# Designing a nanobody against Abi-alpha

The target is the Abi-alpha protein from Streptococcus.

Target sequence: MITKLLKTPEDEYHDFKPKWHSDNSELVRDILNFVNTIHHEDCYIIFGVSDNGDIIGLEEDSNRKNTETLSDLLHKLYLSTNTQISVKVESISIENKEIDILTIFNTDLVPVYLTRDYKPKGAKGLSSGLIYSRTGAINTPRNESTSFEIINSLFKKHNKLDTSIQEQYKKY

Starting nanobody (numbered sequentially, not by an antibody scheme): QVQLQESGGGLVQAGGSLRLSCAASGSSLSYSLVTWYRQAPGKQREWVATMISERLMFYASSVEGRFTLSRDNAKNTVYLQMNSLKPEDTAVYYCNLIRRSDEYWGQGTQVTVSS

Structure prediction before any mutation:
């Protein structure tokens, strides 16, 4: 019996991918889209699952990363913030098929963007200065920044100008 | 040393409900992956549901709409609410926790659904 994952529709908090990126610049772009959130929750990329919810598994995926490997990759980036992007990679096993769950931890130190170009060997590459942000399950296209409205909202989050009345009340 | 304790299993008539609990000690369930598996006699262990976060939970198609995951952080416990139970839901249910790549299993709780 083939196990089928019922999935919540993709949104600003998560995405499904059948396999890990072969192009590390595309992986970095997806991570930048997810770290730059106007909300305050962690985000997730779930690998080894098709768009139809089928469990594919990652046993033949030569591009898989673990927490250490991915953190090392991100540590080499030149970013707009002093805080490194915090991630973890964890796996679940479904009937001898592995699914990887990449957690991208929320940060208030947004927007996070490259201050130098990133072009690893064989990759498409990413230009410095572009601000990616995922909104409504849609990533910012590779060669442009997100809208002014979203950029303004990211700066409001950074400066704690988006704190709810209830949260502001607790601080006093 | 993380330990998991399942509870809440038992015998129930078809169409009934049960609530399974997975209580953790020695580690916080926050930022842990919690998965329920089940194994019926003579069958392979089957994935049932995974909680990644309180917002992000996945269910096998065989239990969709009938089973619901929830978490009580104060009690460090994940629940599996099982409604509209069917005889084919009869199995030993196991709680699995993954944290920082370490994997932990409970001992299981029996669920028996009579027709």
């Amino acid at each position: 019996m083939i196990t089928k994952l019922l999935k919540t529709p993709e949104d600003e908090y998560h995405d499904f991918k059948p396999k890990w990126h072969s192009d590390n610049s595309e992986l970095v772009r997806d991570i930048l889209n997810f770290v730059n959130t106007i909300h305050h929750e962690d985000c997730y990329i779930i690998f080894g699952v098709s768009d139809n919810g089928d469990i594919i598994g990652l046993e033949e995926d030569s591009n898989r990363k673990n927490t250490e490997t991915l953190s090392d990759l991100l540590h080499k980036l030149y970013l707009s913030t002093n805080t490194q992007i915090s991630v973890k990679v964890e796996s679940i096993s479904i009937e001898n098929k592995e699914i990887d769950i990449l957690t991208i931890f929320n940060t208030d130190l947004v927007p996070v963007y490259l201050t130098r170009d990133y072009k690893p060997k064989g990759a498409k590459g990413l230009s410095s200065g572009l601000i990616y942000s995922r909104t409504g399950a849609i990533n910012t296209p590779r060669n442009e920044s997100t809208s002014f409205e979203i950029i303004n909202s990211l700066f409001k989050k950074h400066n704690k100008l988006d704190t709810s009345i209830q949260e502001q009340y607790k601080k006093y | 040393q993380v330990q998991l304790q399942e509870s809440g299993g038992g015998l129930v008539q078809a169409g009934g409900s049960l609530r399974l609990s997975c209580a953790a000690s020695g580690s916080s369930l926050s930022y842990s992956l919690v998965t329920w598996y089940r194994q019926a006699p003579g069958k392979q262990r089957e994935w049932v549901a995974t909680m990644i976060s309180e917002r992000l939970m996945f269910y096998a198609s065989s239990v969709e709409g009938r089973f619901t995951l929830s978490r009580d952080n104060a009690k460090n416990t994940v629940y599996l609410q099982m409604n509209s139970l069917k005889p084919e839901d009869t199995a030993v249910y196991y709680c699995n926790l993954i944290r920082r790549s370490d994997e932990y299993w409970g001992q299981g709780t029996q669920v028996t659904v009579s027709s």

All structures and effects described here are computed predictions, and no binding was measured.

## CDR2 and neighbouring CDR1

Problem: Binder R55 packs on target Y13 and forms a salt bridge with E41, while binder L56 rests on target H14 and Y44. What do R55Y and L56E do together?

Solution: They are expected to reduce affinity greatly, and no reliable pose emerges. Losing a charge pair while putting an acid against aromatic rings may be responsible. The starting design remains the incumbent.

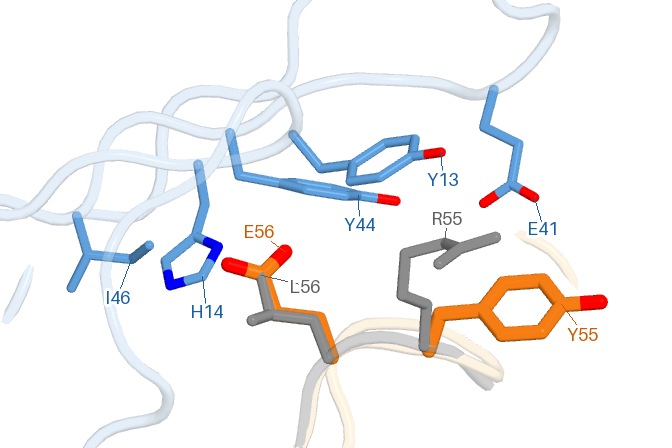
R55Y and L56E laid onto the earlier pose near target Y13, H14, E41 and Y44, with old side chains gray, new ones orange and target residues blue. The close-ups each come from a single predicted structure, whose polar contacts are dashed; only those that persist from model to model count as bonds in the text.

Problem: Binder I52 and S53 both touch target Y44, and I52 also touches I101. How do I52K and S53W fare?

Solution: A large reduction in affinity is expected, again without a dependable pose. Lysine's charge may suit this hydrophobic surface poorly, or tryptophan may lack room.

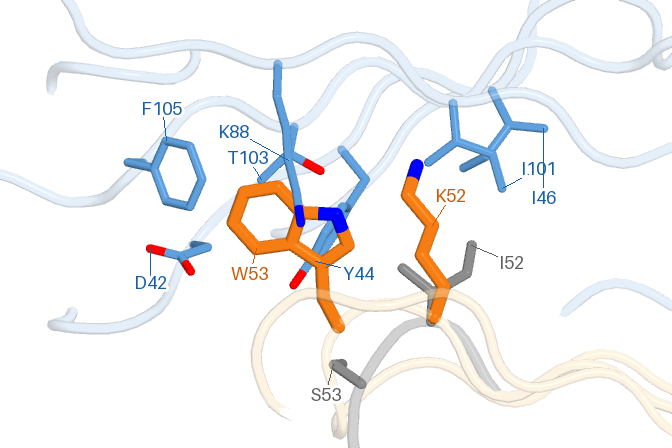
I52K and S53W laid onto the earlier pose near target Y44, I46 and I101.

Problem: Binder L33 lies against target E90 and I101, and binder F58 against target L5, K7, F16 and I46. What follows from L33I with F58M?

Solution: The pair is expected to enhance affinity and enters the incumbent. I33 keeps the same partners and M58 packs only on L5, but binder I52 gains target I46 and binder M57 gains a backbone hydrogen bond to target T8. Flexible methionine may let CDR2 settle closer, though neither substitution is tested alone.

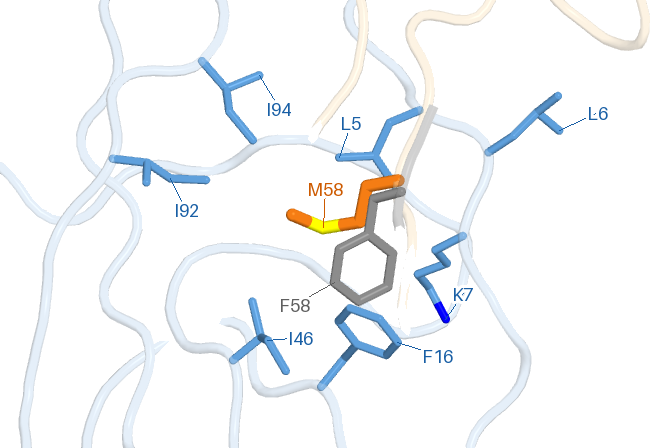
F58M among target L5, K7, F16 and I46.

## CDR2 and the target's N-terminal loop

Problem: Binder Y59 makes a backbone-to-backbone hydrogen bond with target L6. Does Y59F matter?

Solution: Expected affinity is about the same, so the incumbent stands. The backbone bond persists, suggesting that the hydroxyl adds little. Elsewhere, binder Q44 gains a hydrogen bond to target N96, and binder Y31 leaves target F105.

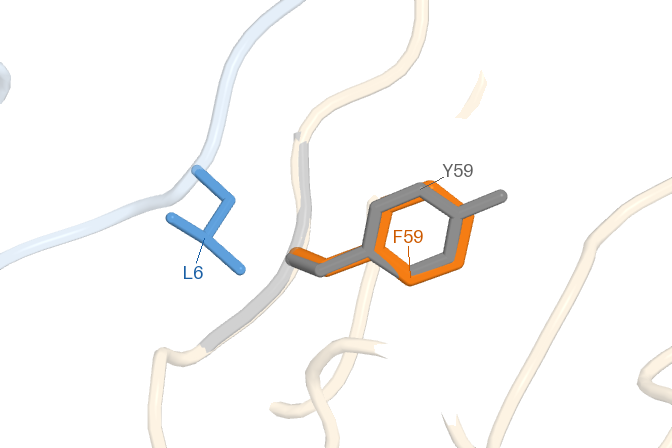
Y59F beside target L6.

Problem: Binder I33 touches target E90 and I101, and binder M58 touches target L5. What happens with I33F and M58F?

Solution: This design is expected to reduce affinity sharply. F33 keeps its partners and F58 adds target F16 and I46, but binder I52 loses I46. Either rigid ring may crowd the surrounding packing.

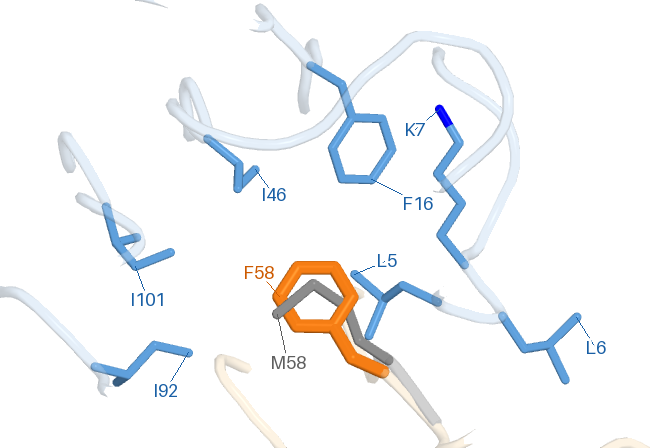
M58F near target L5, F16 and I46.

Problem: Binder Y59 still meets target L6 through its backbone. What about Y59M?

Solution: Enhanced affinity is expected, and M59 joins the incumbent. The backbone bond stays, while binder M58 now also reaches target F16 and I94. The benefit may therefore come indirectly, from better seating of that neighbour.

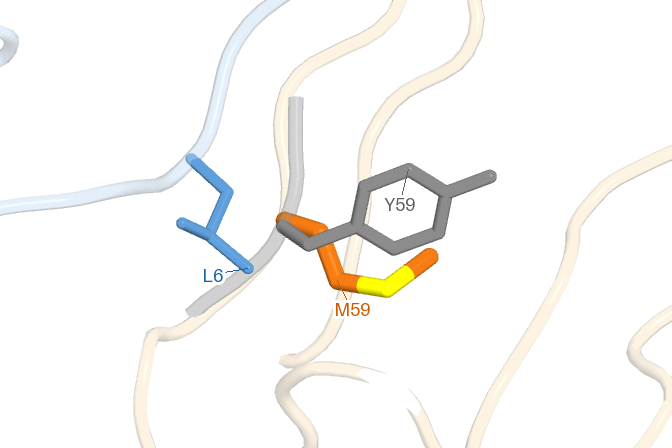
Y59M beside target L6.

Problem: Binder R55 has a backbone hydrogen bond to target T8, packing on Y13 and a salt bridge with E41. What does R55Y do alone?

Solution: It is expected to reduce affinity and is dropped. Y55 merely packs on E41, binder M57 loses its bonds to target T8, and binder M58 loses target F16. The ring probably unsettles this stretch of CDR2.

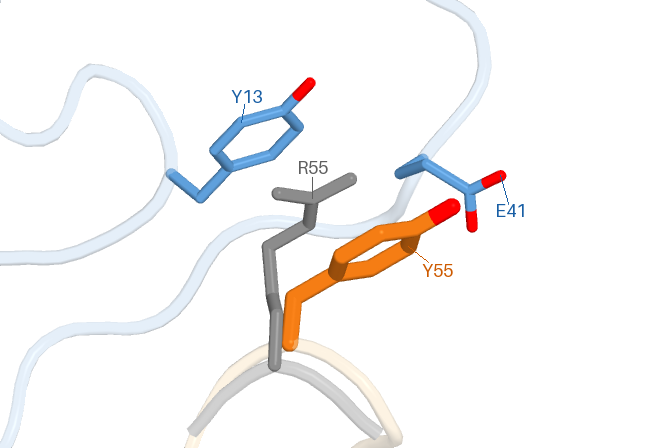
R55Y near target Y13 and E41.

Problem: Binder M59 and R100 make backbone hydrogen bonds to target L6 and E90, respectively. What comes of M59W with R100N?

Solution: Together they are expected to enhance affinity, and both are carried forward. Both bonds survive, and W59 adds packing on target L6 and K7. Its broad ring plausibly covers their aliphatic parts, although N100 may share the credit.

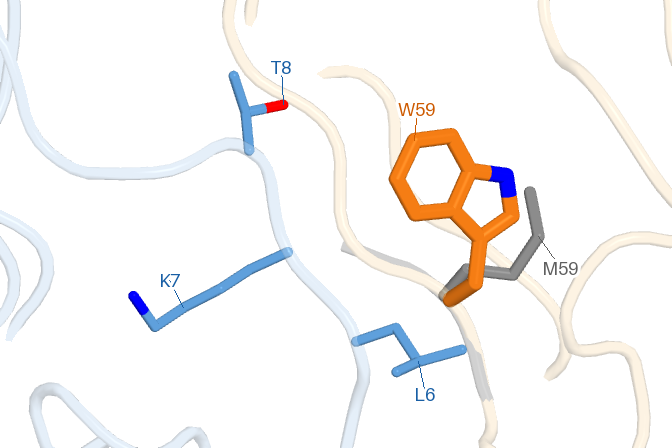
M59W beside target L6, K7 and T8.

Problem: Binder M58 packs on target L5, F16 and I94, while binder W59 bonds to target L6 and packs on L6 and K7. How do M58F and W59Y compare?

Solution: Expected affinity is greatly reduced, leaving the incumbent in place. F58 trades I94 for I46, and Y59 keeps only the backbone bond. Binder M57 also loses its bonds to target T8, and binder L56 loses target F16, suggesting that the whole segment fits less closely.

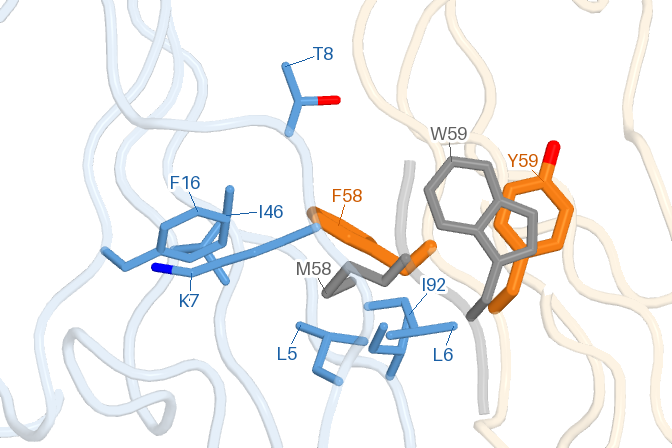
M58F and W59Y near target L5, L6, K7 and F16.

Problem: Binder W59 covers target L6 and K7 and pairs with the L6 backbone. What is the effect of W59D?

Solution: A steep reduction in affinity is expected. D59 retains its L6 contacts but loses K7, forming no salt bridge with it, and binder E64 leaves target L6. A short, charged side chain probably makes a poor cover for leucine.

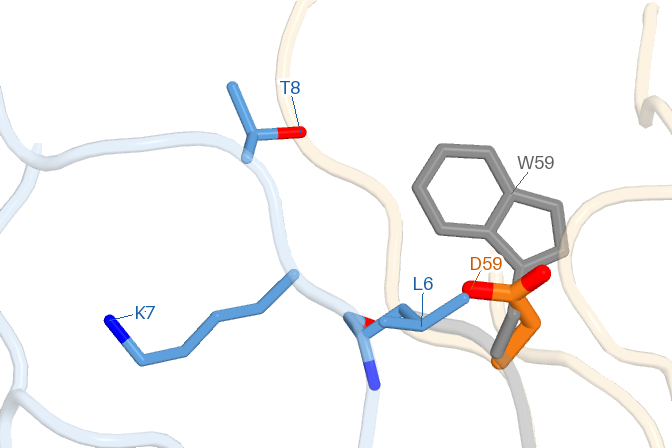
W59D beside target L6, K7 and T8.

Problem: Binder R55 packs on target Y13 and E41 and pairs with the latter's charge. How does R55N fare?

Solution: Affinity is expected to stay roughly level, and the incumbent keeps R55. N55 only grazes target T8 and H14. The salt bridge thus seems dispensable, so tyrosine's earlier cost more likely came from its shape.

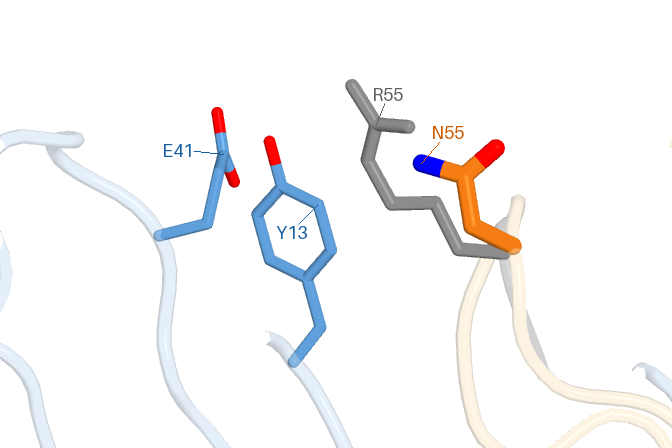
R55N near target Y13 and E41.

Problem: Binder M57 hydrogen-bonds to target T8 through its backbone. Does M57F alter anything?

Solution: Little change in affinity is expected, and M57 stays. F57 makes the same bonds, consistent with a position that contributes mainly through its main chain.

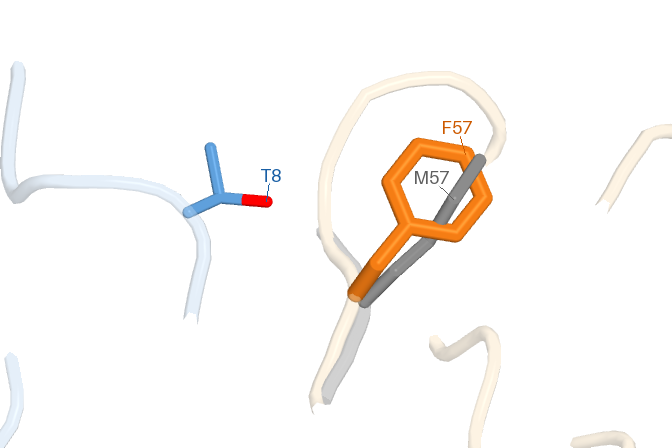
M57F beside target T8.

## Along the target's K88–I94 strand

Problem: Binder Y31 makes a backbone hydrogen bond to target K88. What does Y31W bring?

Solution: Expected affinity is essentially unchanged, so Y31 remains. W31 just brushes K88, which suggests that the lost bond matters little.

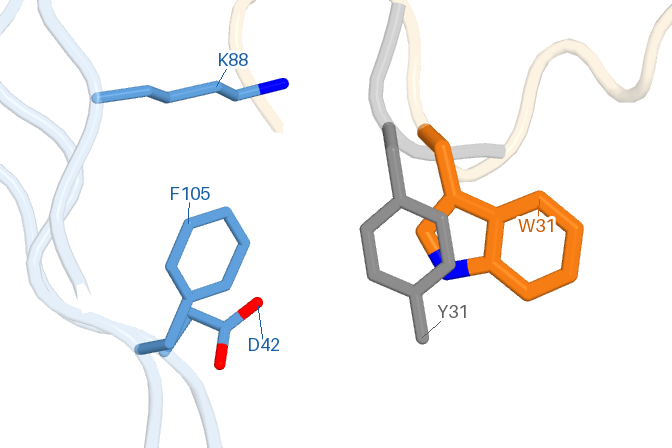
Y31W near target D42, K88 and F105.

Problem: Binder Y31 bonds to target K88, and binder T50 lightly touches target I92. What if Y31W is combined with T50I?

Solution: The combination is expected to reduce affinity and is set aside. Both new residues make only glancing contact. Despite some added packing on target K7 and T8, binder Y37 loses its bond to the target S93 backbone, and binder I52 and M58 lose target I46 and I94, respectively. Since Y31W alone was neutral, the bulkier I50 is the likelier cause.

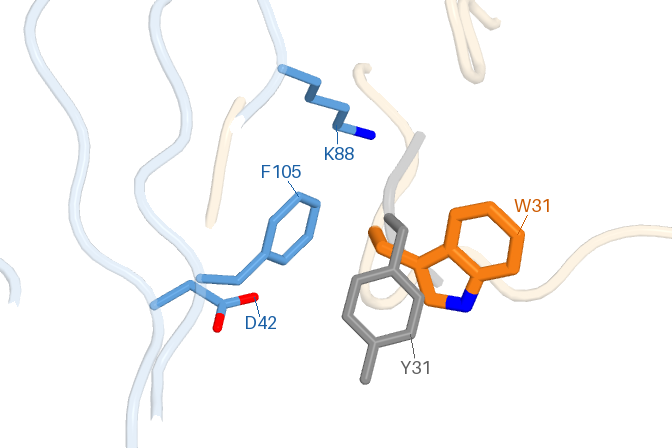
Y31W in the double substitution, near target D42, K88 and F105.

Problem: Binder I98, in CDR3, packs on target E90 and I92. What results from I98R?

Solution: Affinity is expected to hold about steady, and I98 is retained. R98 packs on E90 and trades I92 for a hydrogen bond to the target S91 backbone, while binder S101 loses its bond to E90. These changes may cancel out.

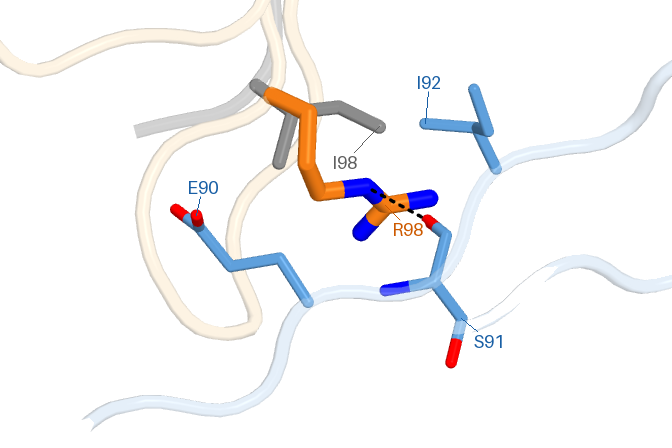
I98R beside target E90, S91 and I92.

## Around the target's central sheet

Problem: Binder R55 engages target Y13 and E41, and binder M58 sits on target L5, F16 and I94. What do R55Y and M58W do?

Solution: They are expected to reduce affinity substantially. Y55 hardly makes contact. W58 gives up F16 and reaches target I46, I55 and I99, but binder I52 and L56 both lose I46, and L56 also loses F16. Tryptophan may displace its neighbours, though R55Y was already unfavorable alone.

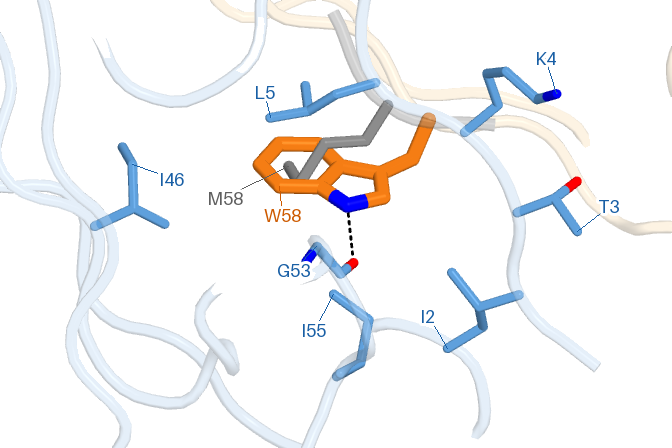
M58W near target L5, I46 and I55.

Problem: Binder I33 rests on target E90 and I101, and binder R55 on target Y13 and E41. What follows from I33K with R55Q?

Solution: Much reduced affinity is expected, and the pose changes. K33 forms a salt bridge with target E90 and contacts Y44, while Q55 packs on target T8. The new charge pair apparently cannot make up for the original fit.

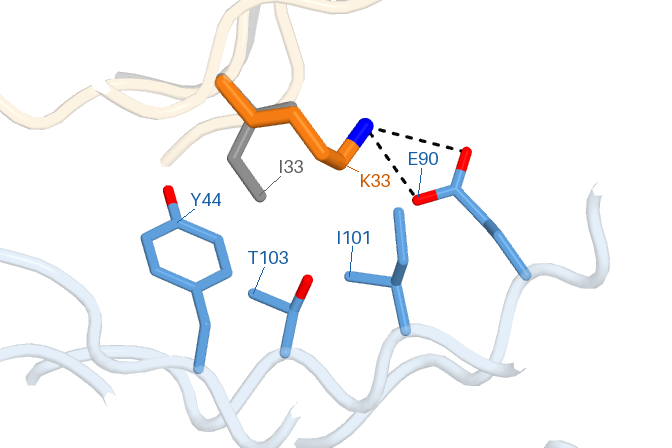
I33K near target Y44, E90 and I101, with the old binder laid onto the new pose.

Problem: Binder I33 touches target E90 and I101, and binder I52 touches target Y44, I46 and I101. How do I33K and I52W fare?

Solution: Here the expected reduction in affinity is large, and no convincing pose is found. Charge and bulk may both disrupt the packing around target I101, but their effects cannot be separated.

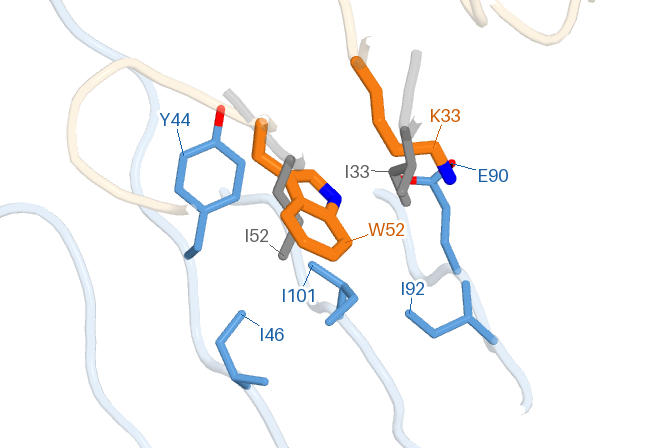
I33K and I52W near target Y44, I46, E90 and I101.

## What the target wants from a binder

The best design carries L33I, F58M, Y59W and R100N. It is expected to enhance affinity greatly over the start, and its interface is predicted with confidence.

Final sequence: QVQLQESGGGLVQAGGSLRLSCAASGSSLSYSIVTWYRQAPGKQREWVATMISERLMMWASSVEGRFTLSRDNAKNTVYLQMNSLKPEDTAVYYCNLIRNSDEYWGQGTQVTVSS

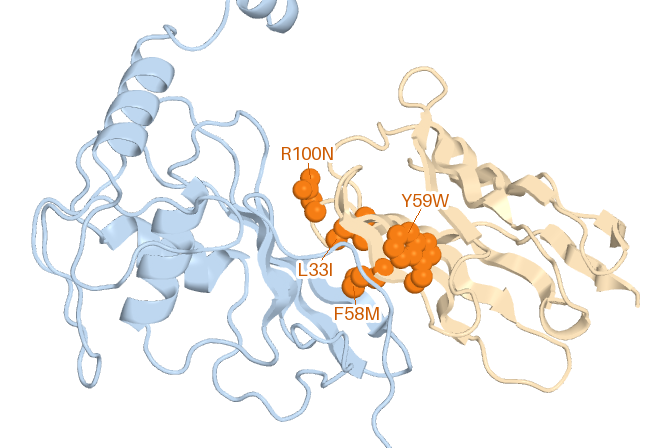
The whole final complex, with the target pale blue, the binder pale orange and side chains that differ from the start as orange spheres.

The predictions favor aliphatic side chains on the target's hydrophobic sheet: binder I33 and I52 around target I101, binder L56 on target F16, Y44 and I46, and binder M58 on target L5, F16 and I94. They also favor backbone bonds from binder 57 and 59 to target T8 and L6, with a large hydrophobic residue at 59. The binder's framework contributes through W47 on target L5 and I94, and Y37 at target S93.

Binder positions 31, 55, 57 and 98 each tolerate an alternative without predicted gain. The predictions disfavor binder Y55, D59 and probably I50. Designs introducing a charge at 33, 52 or 56, or a ring at 33, 52, 53 or 58, also fare poorly, though each carried a second substitution. Overall, the predictions favor a close fit along CDR2 over extra contacts for any one side chain.